Editing a nanobody against the Fe2+/Zn2+ uptake regulation protein

The target is the Fe2+/Zn2+ uptake regulation protein from Campylobacterales, possibly one domain of it: MKLIEQIKNSGLKATPSRVELLESLYLSNSPQSYEDIRNNFSMDKATFYRNMATFEEKGFISSIESPDKRRYYEYVDKKHAHFFCLSCGNIECLREKIFELENYQIETITVKGYCPKCIKKDEV

The starting nanobody, numbered sequentially along its chain, is: QVQLVESGGGLVQAGGSLRLSCAVSGRTVDDVISGWFRQAPGKEREFVATISTSGAAALYADSVKGRFTISRDTAKNMVFLQMNSLKIEDTALYYCAVVEYSVKRPFRTPPGYDYWGQGTQVTVSS

In silico complex, binder last:
């Protein structure tokens, strides 16, 4: 079922701005903050966060709070971990890492450290 | 049976423009995620741009952002890449690629796409 049809079936009005925003998250390889995508939309900050709350309530996206307290959003996908670089602040999806605990329901997995670019930068 | 045919490549001077076309058959552009990739001699195939099934969202490689625009025409069932302010480093074989809408894939990488054209050569001269 195409994304625009999923939006309509959820009971939301599929406005052009909602379709564009949700499809942009769908195409993205990494979680996105408001600051990462604000220049691509005419939507103001309050409207953006209202749409994100609505999309999260309807199950289209998940939110992730990074260690620096910024909120990131991603299209709902198979559960996976995120890597956060403590030097440059980049966030990555770790889709090939599987973490399971018997009889636990894991909601999030966050890995913190230094990415390869930042390790090379600090070698001098 | 999905077939992609690129056209519009050629020789162009630096600073010039070209528009690449990709004729899609066997699927409608409304049902696929479409992208452009390029490969320079001796290098890996790299992402250029991708566009959603509705055409409402597009993403670009940093090296082409602001200069290139991906678009599509549903009536003609075509995907386009408008290339402006061309640089010598844009010289490459340009590929059109599509994948049917389904599960989320790594749309900024070649494994994200199932169907590929044979490519059209773009050569930028000084």
């Amino acid at each position: 079922m195409k994304l625009i049809e999923q939006i309509k079936n959820s009971g939301l009005k599929a406005t052009p701005s909602r379709v564009e925003l949700l499809e942009s998250l769908y195409l993205s390889n990494s979680p996105q903050s408001y600051e990462d995508i604000r220049n691509n939309f005419s939507m103001d900050k309050a409207t953006f966060y209202r749409n994100m709350a609505t999309f999260e309530e309807k199950g289209f996206i998940s939110s992730i709070e990074s260690p620096d307290k910024r909120r990131y959003y991603e299209y709902v996908d198979k559960k996976h971990a995120h890597f956060f670089c403590l030097s440059c602040g980049n966030i990555e999806c770790l889709r090939e890492k599987i973490f399971e605990l018997e009889n636990y329901q894991i909601e999030t997995i966050t890995v913190k450290g230094y990415c390869p670019k930042c390790i090379k930068k600090d070698e001098v | 049976q999905v077939q992609l045919v690129e056209s519009g490549g050629g020789l162009v001077q630096a600073g010039g423009s070209l528009r690449l076309s990709c004729a899609v058959s066997g699927r409608t552009v409304d049902d696929v995620i479409s992208g452009w990739f390029r490969q320079a001699p001796g290098k890996e195939r790299e992402f250029v741009a991708t566009i959603s099934t509705s055409g409402a969202a597009a993403l670009y490689a940093d090296s082409v952002k602001g200069r290139f625009t991906i678009s599509r025409d549903t009536a003609k069932n075509m995907v386009f890449l408008q290339m402006n302010s061309l640089k010598i480093e844009d010289t490459a074989l340009y590929y059109c690629a599509v994948v049917e809408y389904s599960v989320k894939r790594p749309f900024r990488t070649p494994p994200g796409y199932d169907y590929w054209g044979q490519g059209t050569q773009v050569t930028v001269s000084s």

All structures here, and all verdicts on whether an edit helps binding, come from computation rather than measurement.

What do Leu59Gly in the binder's CDR2 and Pro106Val in its CDR3 do together? Predicted affinity falls. Leu59 lies against target Leu27 and Ser28, while Pro106 only grazes Asn29. The variant has no reliable pose, so its contacts are unknown. Removing leucine's hydrophobic side chain is a plausible cost, though the edits cannot be separated. The starting design remains the running best.

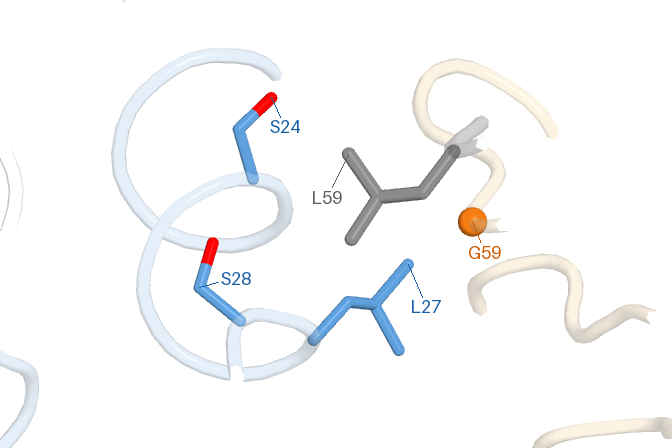
Leu59Gly near target Ser24, Leu27 and Ser28, with the old side chain gray, the new one orange and target residues blue. Throughout, dashed lines are the polar contacts of just the one model drawn; the text follows the consensus of the predictions, so the two can differ.

How does Ala56Arg, in CDR2, compare with the start? It is computed to be favorable. Alanine touches only target Glu20, whereas arginine extends along that helix to Pro16 and Val19 as well. Its long side chain probably helps by covering more surface, and its positive charge may suit the acidic neighborhood, although no salt bridge appears. This design becomes the running best.

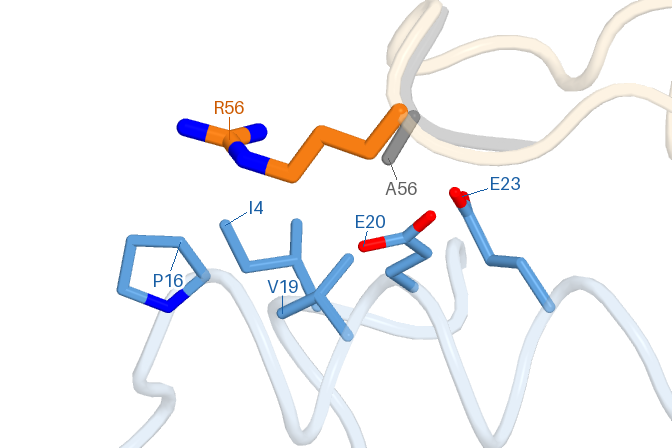
Ala56Arg with target Pro16, Val19, Glu20 and Glu23.

What happens with Ser52Tyr in the same loop? The design is expected to be a weaker binder. Ser52 sits against target Glu23 and hydrogen-bonds to it. Tyrosine contacts Glu20, Glu23 and Ser24, but the bond is gone and the nanobody docks differently. The ring seems too large to put a hydroxyl where serine does, and the edit is dropped.

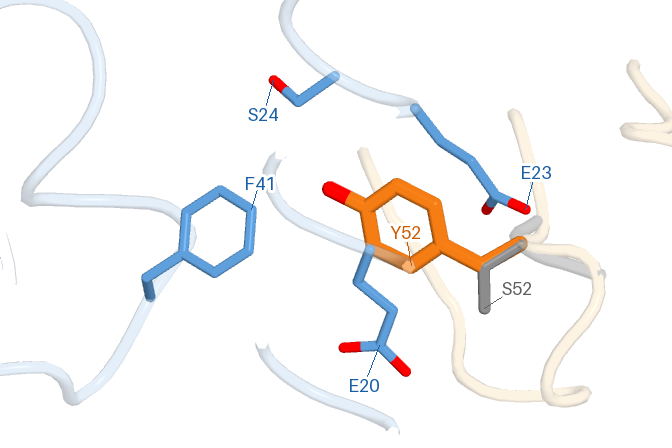
Ser52Tyr with target Glu20, Glu23 and Ser24, the old binder laid onto the new pose.

What is the effect of pairing Arg56Asn with Ala57Lys in CDR2? Predicted affinity falls sharply. In the running best, Arg56 covers target Pro16, Val19 and Glu20, and Ala57 rests on Glu23 and Ser24. No dependable pose emerges for the variant. Asparagine may lack arginine's reach, and lysine may crowd a spot that fits a methyl group. Neither is kept.

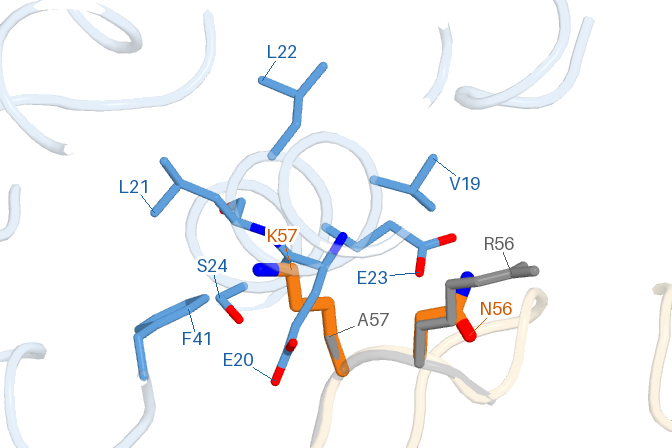
Arg56Asn and Ala57Lys laid onto the earlier pose, near target Val19, Glu20, Glu23 and Ser24.

How does the binder fare with Ala57Phe in CDR2 and Tyr101Val in CDR3? The predicted effect is strongly negative. Ala57 lies close against the target helix at Glu23 and Ser24, while Tyr101 spreads over Met1, Lys2, Leu3 and Tyr26. The variant cannot be placed with confidence. Bulk at 57, the missing ring at 101, or both could be responsible, and the running best stands.

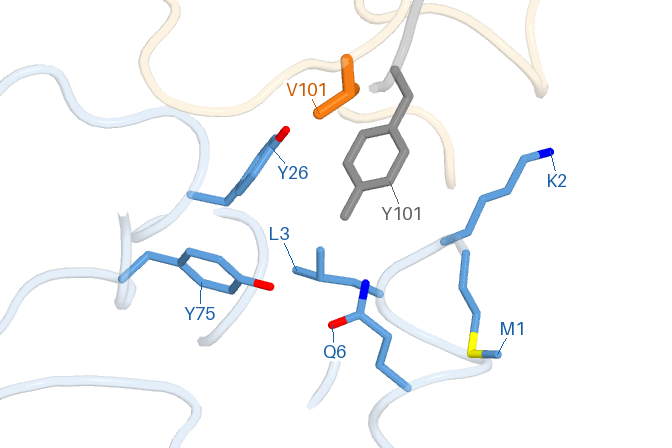
Tyr101Val laid onto the earlier pose, near target Met1, Lys2, Leu3 and Tyr26.

What follows from one edit in each CDR, Asp30Asn, Ile51Leu and Phe107Ile? The combination is computed to be highly unfavorable. Asp30 makes a backbone hydrogen bond with target Lys2, and Ile51 only brushes Leu27. Phe107 presses on Tyr26 and Leu27 and has a backbone bond with Asn29. Without a trustworthy pose the cause is uncertain, but branched isoleucine may cover that hydrophobic patch less well than a flat ring. All three are discarded.

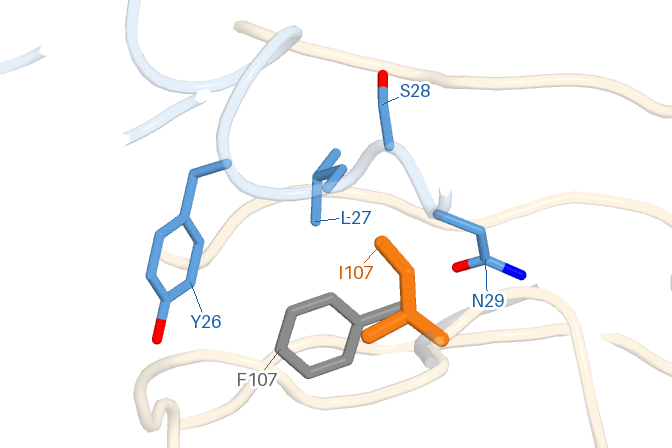
Phe107Ile laid onto the earlier pose, near target Tyr26, Leu27 and Asn29.

Where do the CDR3 edits Tyr101Met, Pro106Val and Phe107Met leave the design? Its predicted affinity falls. Met101 keeps target Leu3 and Tyr26 but lets go of Met1 and Lys2. Val106 meets Arg95, and Met107 holds Tyr26 and Leu27 without the backbone bond to Asn29.

Elsewhere, binder Ile33 and Ser102 gain contact with target Tyr26 and Thr53 bonds to Glu23, while Asp30 loses Lys2, Arg56 loses Val19 and Leu59 loses Leu27. Flexible methionines may be only partial substitutes for rings, though the valine could also contribute. The running best is unchanged.

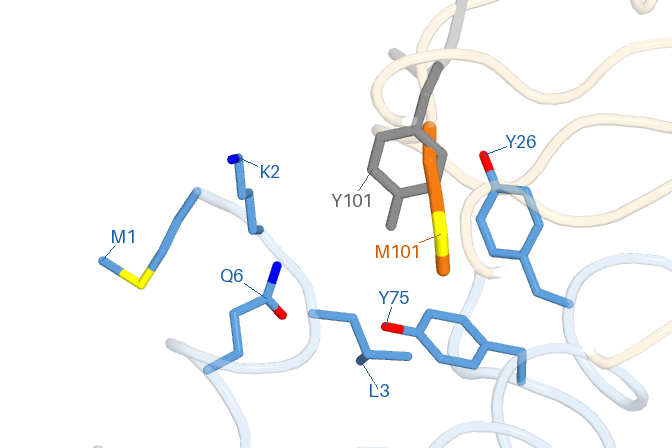
Tyr101Met with target Met1, Lys2, Leu3 and Tyr26.

What about Leu59Tyr in CDR2 with Arg105Lys in CDR3? A much weaker binder is expected. Leu59 rests on target Leu27 and Ser28, whereas Arg105 hardly reaches Asn29, and the variant yields no convincing pose. Since lysine preserves the charge at a marginal position, tyrosine is the likelier cause. With the earlier glycine design, this hints that 59 prefers a medium-sized aliphatic side chain. Both edits are set aside.

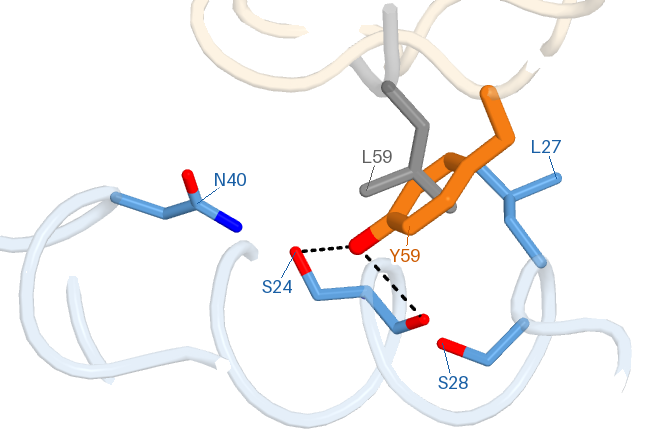
Leu59Tyr near target Ser24, Leu27 and Ser28.

How does Ser54Lys, in CDR2, perform on its own? Predicted affinity falls steeply. Ser54 hydrogen-bonds to target Glu23, and the lysine variant has no reliable pose. A positive charge near glutamate looks attractive on paper, but lysine is probably too long to replace a short, close hydrogen bond. Serine stays.

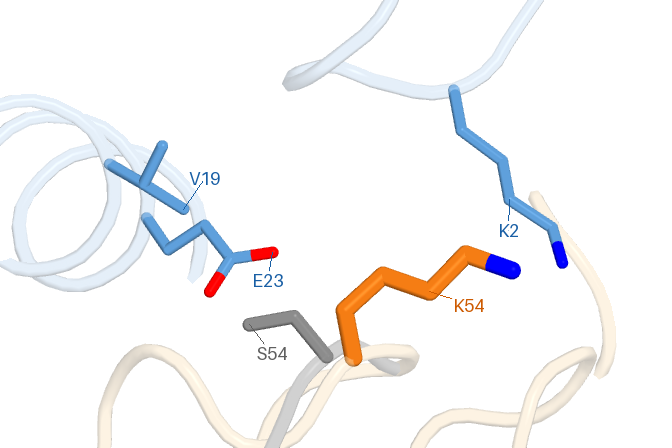
Ser54Lys laid onto the earlier pose, near target Lys2, Val19 and Glu23.

What comes of Tyr101Gln, Lys104Leu and Phe107Ile, all in CDR3? Their predicted effect is very negative. All three original residues contact target Tyr26. Lys104 also lies against Tyr75, and its side chain hydrogen-bonds to the backbone of Tyr26 and Ser28, which leucine cannot do. The variant's placement is unresolved, but losing both rings and the amine plausibly strips much of the loop's grip. None carries forward.

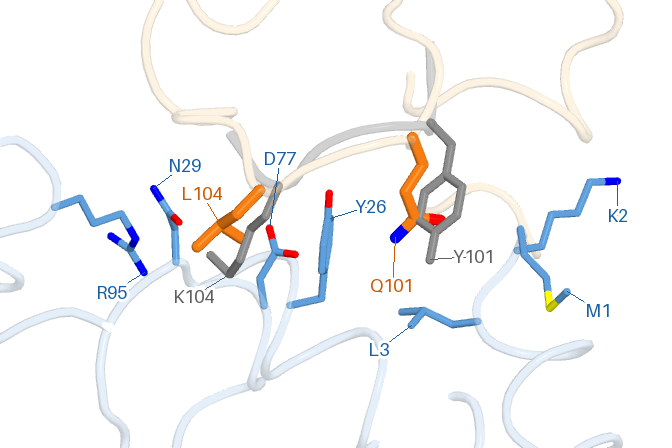
Lys104Leu and Tyr101Gln near target Met1, Lys2, Leu3, Tyr26 and Asp77.

What is the result of Val99Ala, Arg105Lys and Pro106Gly in CDR3? They are computed to be unfavorable. Position 99 has no lasting target contact before or after, 105 loses its faint touch on target Asn29, and 106 keeps a similarly faint one. The clearer change is at unedited Lys104, which loses its hydrogen bonds to the backbone of Tyr26 and Ser28. The edits may loosen the loop that positions it, and they are not retained.

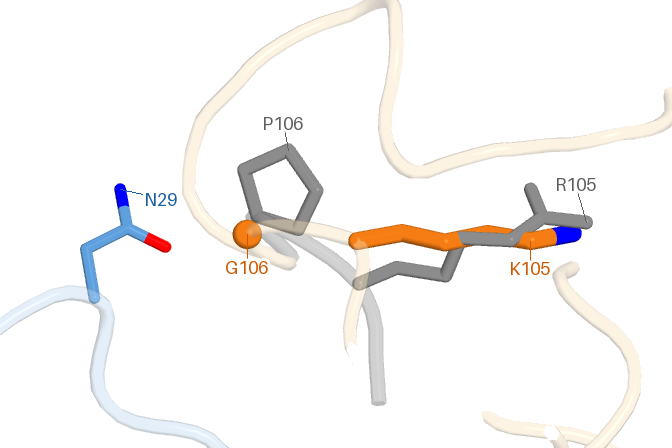
Arg105Lys and Pro106Gly near target Asn29.

How do Asp31Tyr in CDR1 and Lys104Asp in CDR3 affect the design? Predicted affinity falls. Tyr31 still touches target Lys2, but Asp31's salt bridge is gone. Asp104 gives up lysine's contacts with Tyr26, Ser28 and Tyr75, and exchanges a like-charge neighbor in Arg95 for another in Asp77. Binder Tyr101 also loses Lys2 and Leu3, and Arg108 loses Asn29. Either charge change could account for the decline, so the running best holds.

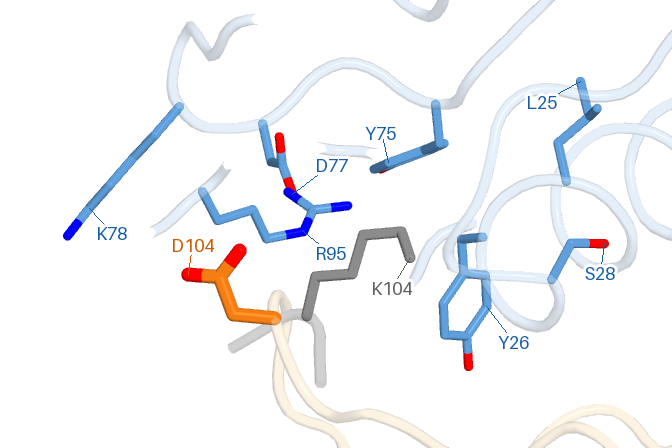
Lys104Asp with target Tyr26, Ser28, Tyr75, Asp77 and Arg95.

What does Ser54Asp do in CDR2? The predicted effect is negative. Serine's hydrogen bond to target Glu23 disappears, and the binder adopts a different pose in which Asp54 lies against Tyr26 and bonds to it. Repulsion from Glu23 may drive the move. With both charges faring worse here, a small neutral hydroxyl looks the better fit, and serine is kept.

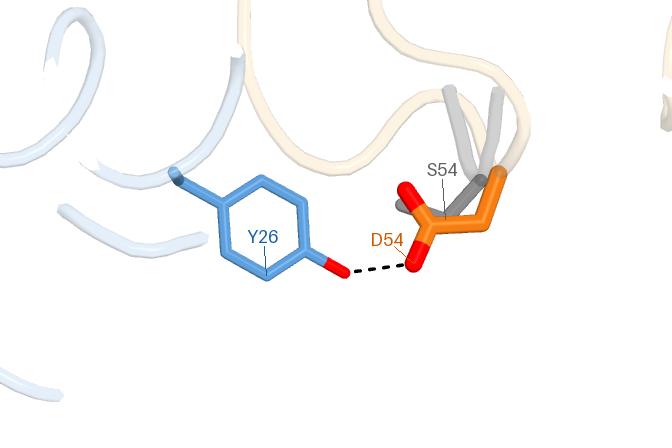
Ser54Asp with target Tyr26, the old binder laid onto the new pose.

How does CDR3 respond to Lys104Trp and Pro106Gln? This design is expected to be a weaker binder. Tryptophan loses lysine's hold on target Tyr26, Ser28 and Tyr75 and merely skims Lys78 and Arg95, while Gln106 finds no steady partner. Binder Arg105 moves in, contacting Tyr26 and bonding to the backbone of Leu25 and Tyr26, but Leu59 loses Leu27 and Arg108 loses Asn29. The rearrangement apparently fails to make up for the lysine, and the pair is dropped.

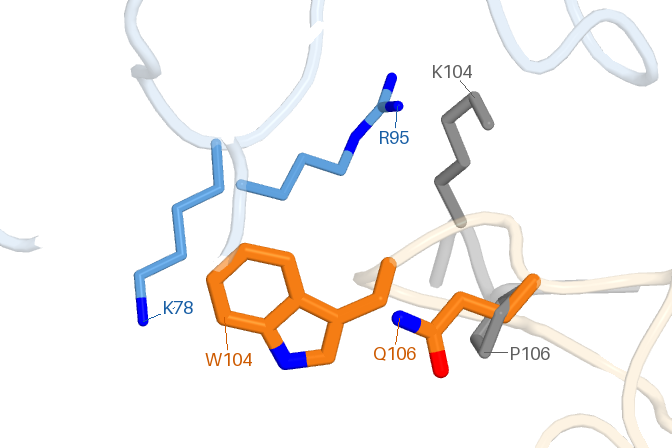
Lys104Trp and Pro106Gln with target Lys78 and Arg95, the old binder laid onto the new pose.

What happens when CDR3 takes Ser102Gly and Val103Glu? Predicted affinity rises. Ser102 has no stable contact, whereas Gly102 forms a backbone hydrogen bond with target Tyr26, and binder Ile33 now rests on Tyr26 too. Glu103 keeps valine's light touch on Tyr26 and just reaches Lys78. Glycine may let the loop settle closer, and glutamate may benefit from the nearby positive charge, but their shares are unknown. Both join the running best.

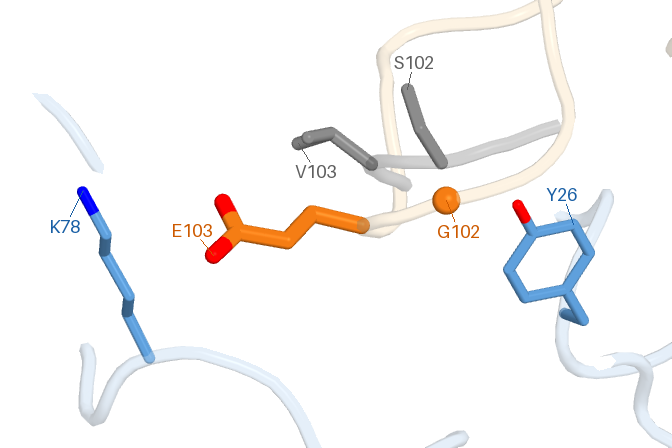
Ser102Gly and Val103Glu with target Tyr26 and Lys78.

What do Ala58Thr in CDR2 and Tyr101Phe and Pro106Asn in CDR3 do to that design? The predicted effect is positive. Thr58, like alanine, only grazes target Leu27. Phe101 stays on Lys2, Leu3 and Tyr26, giving up contact with Met1 and tyrosine's hydrogen bonds to Gln6 and the backbone of Met1 and Leu3. Asn106 bonds to Asn29, where proline has no steady contact.

Binder Thr53 and the Ser54 backbone also gain bonds to target Glu23, while Asp30 loses its bond with Lys2. The new bonds may outweigh those lost, though no single edit can be credited. All three are kept.

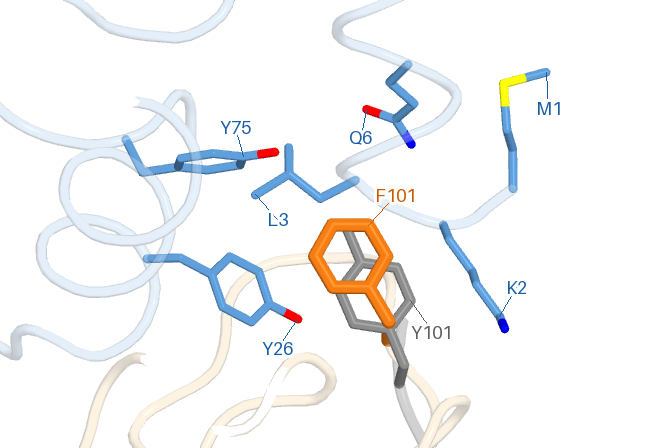
Tyr101Phe with target Met1, Lys2, Leu3, Gln6 and Tyr26.

This last design is the best overall, carrying Ala56Arg, Ala58Thr, Tyr101Phe, Ser102Gly, Val103Glu and Pro106Asn. It is predicted to bind far more strongly than the start, with moderate confidence in the modelled interface. Its sequence is: QVQLVESGGGLVQAGGSLRLSCAVSGRTVDDVISGWFRQAPGKEREFVATISTSGRATLYADSVKGRFTISRDTAKNMVFLQMNSLKIEDTALYYCAVVEFGEKRNFRTPPGYDYWGQGTQVTVSS

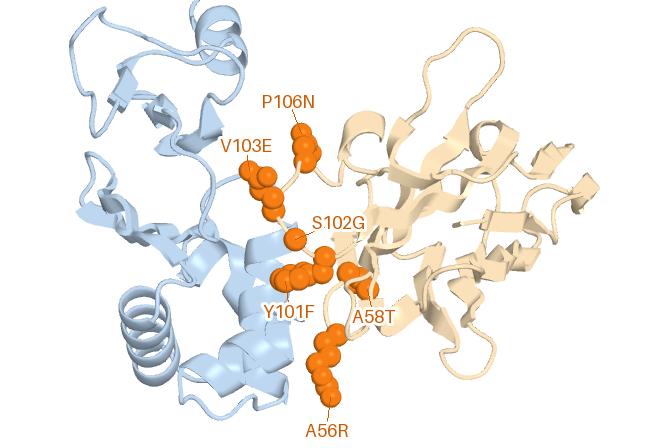
The whole final complex, with the target pale blue, the binder pale orange and side chains that differ from the start as orange spheres.

Along the target's helix, the predictions favor small hydroxyl side chains at binder positions 52 to 54 to hydrogen-bond with Glu23, and a long arginine at 56 to cover Pro16, Val19 and Glu20. Tyrosine at 52 and either charge at 54 are best avoided.

The remaining preferences rest on combined edits and are less certain. Target Tyr26 and Leu27 appear to want hydrophobic cover from binder Ile33 and from rings at 101 and 107, with the ring at 101 also reaching Lys2 and Leu3. Gly102 and Lys104 supply hydrogen bonds to this region, and Asn106 bonds to neighboring Asn29. In the final model, acidic side chains at binder 31 and 103 form salt bridges with target Lys2 and Lys78. The predictions disfavor designs that enlarge Ala57, swap Leu59 for glycine or tyrosine, remove the CDR3 rings, or replace or dislodge Lys104.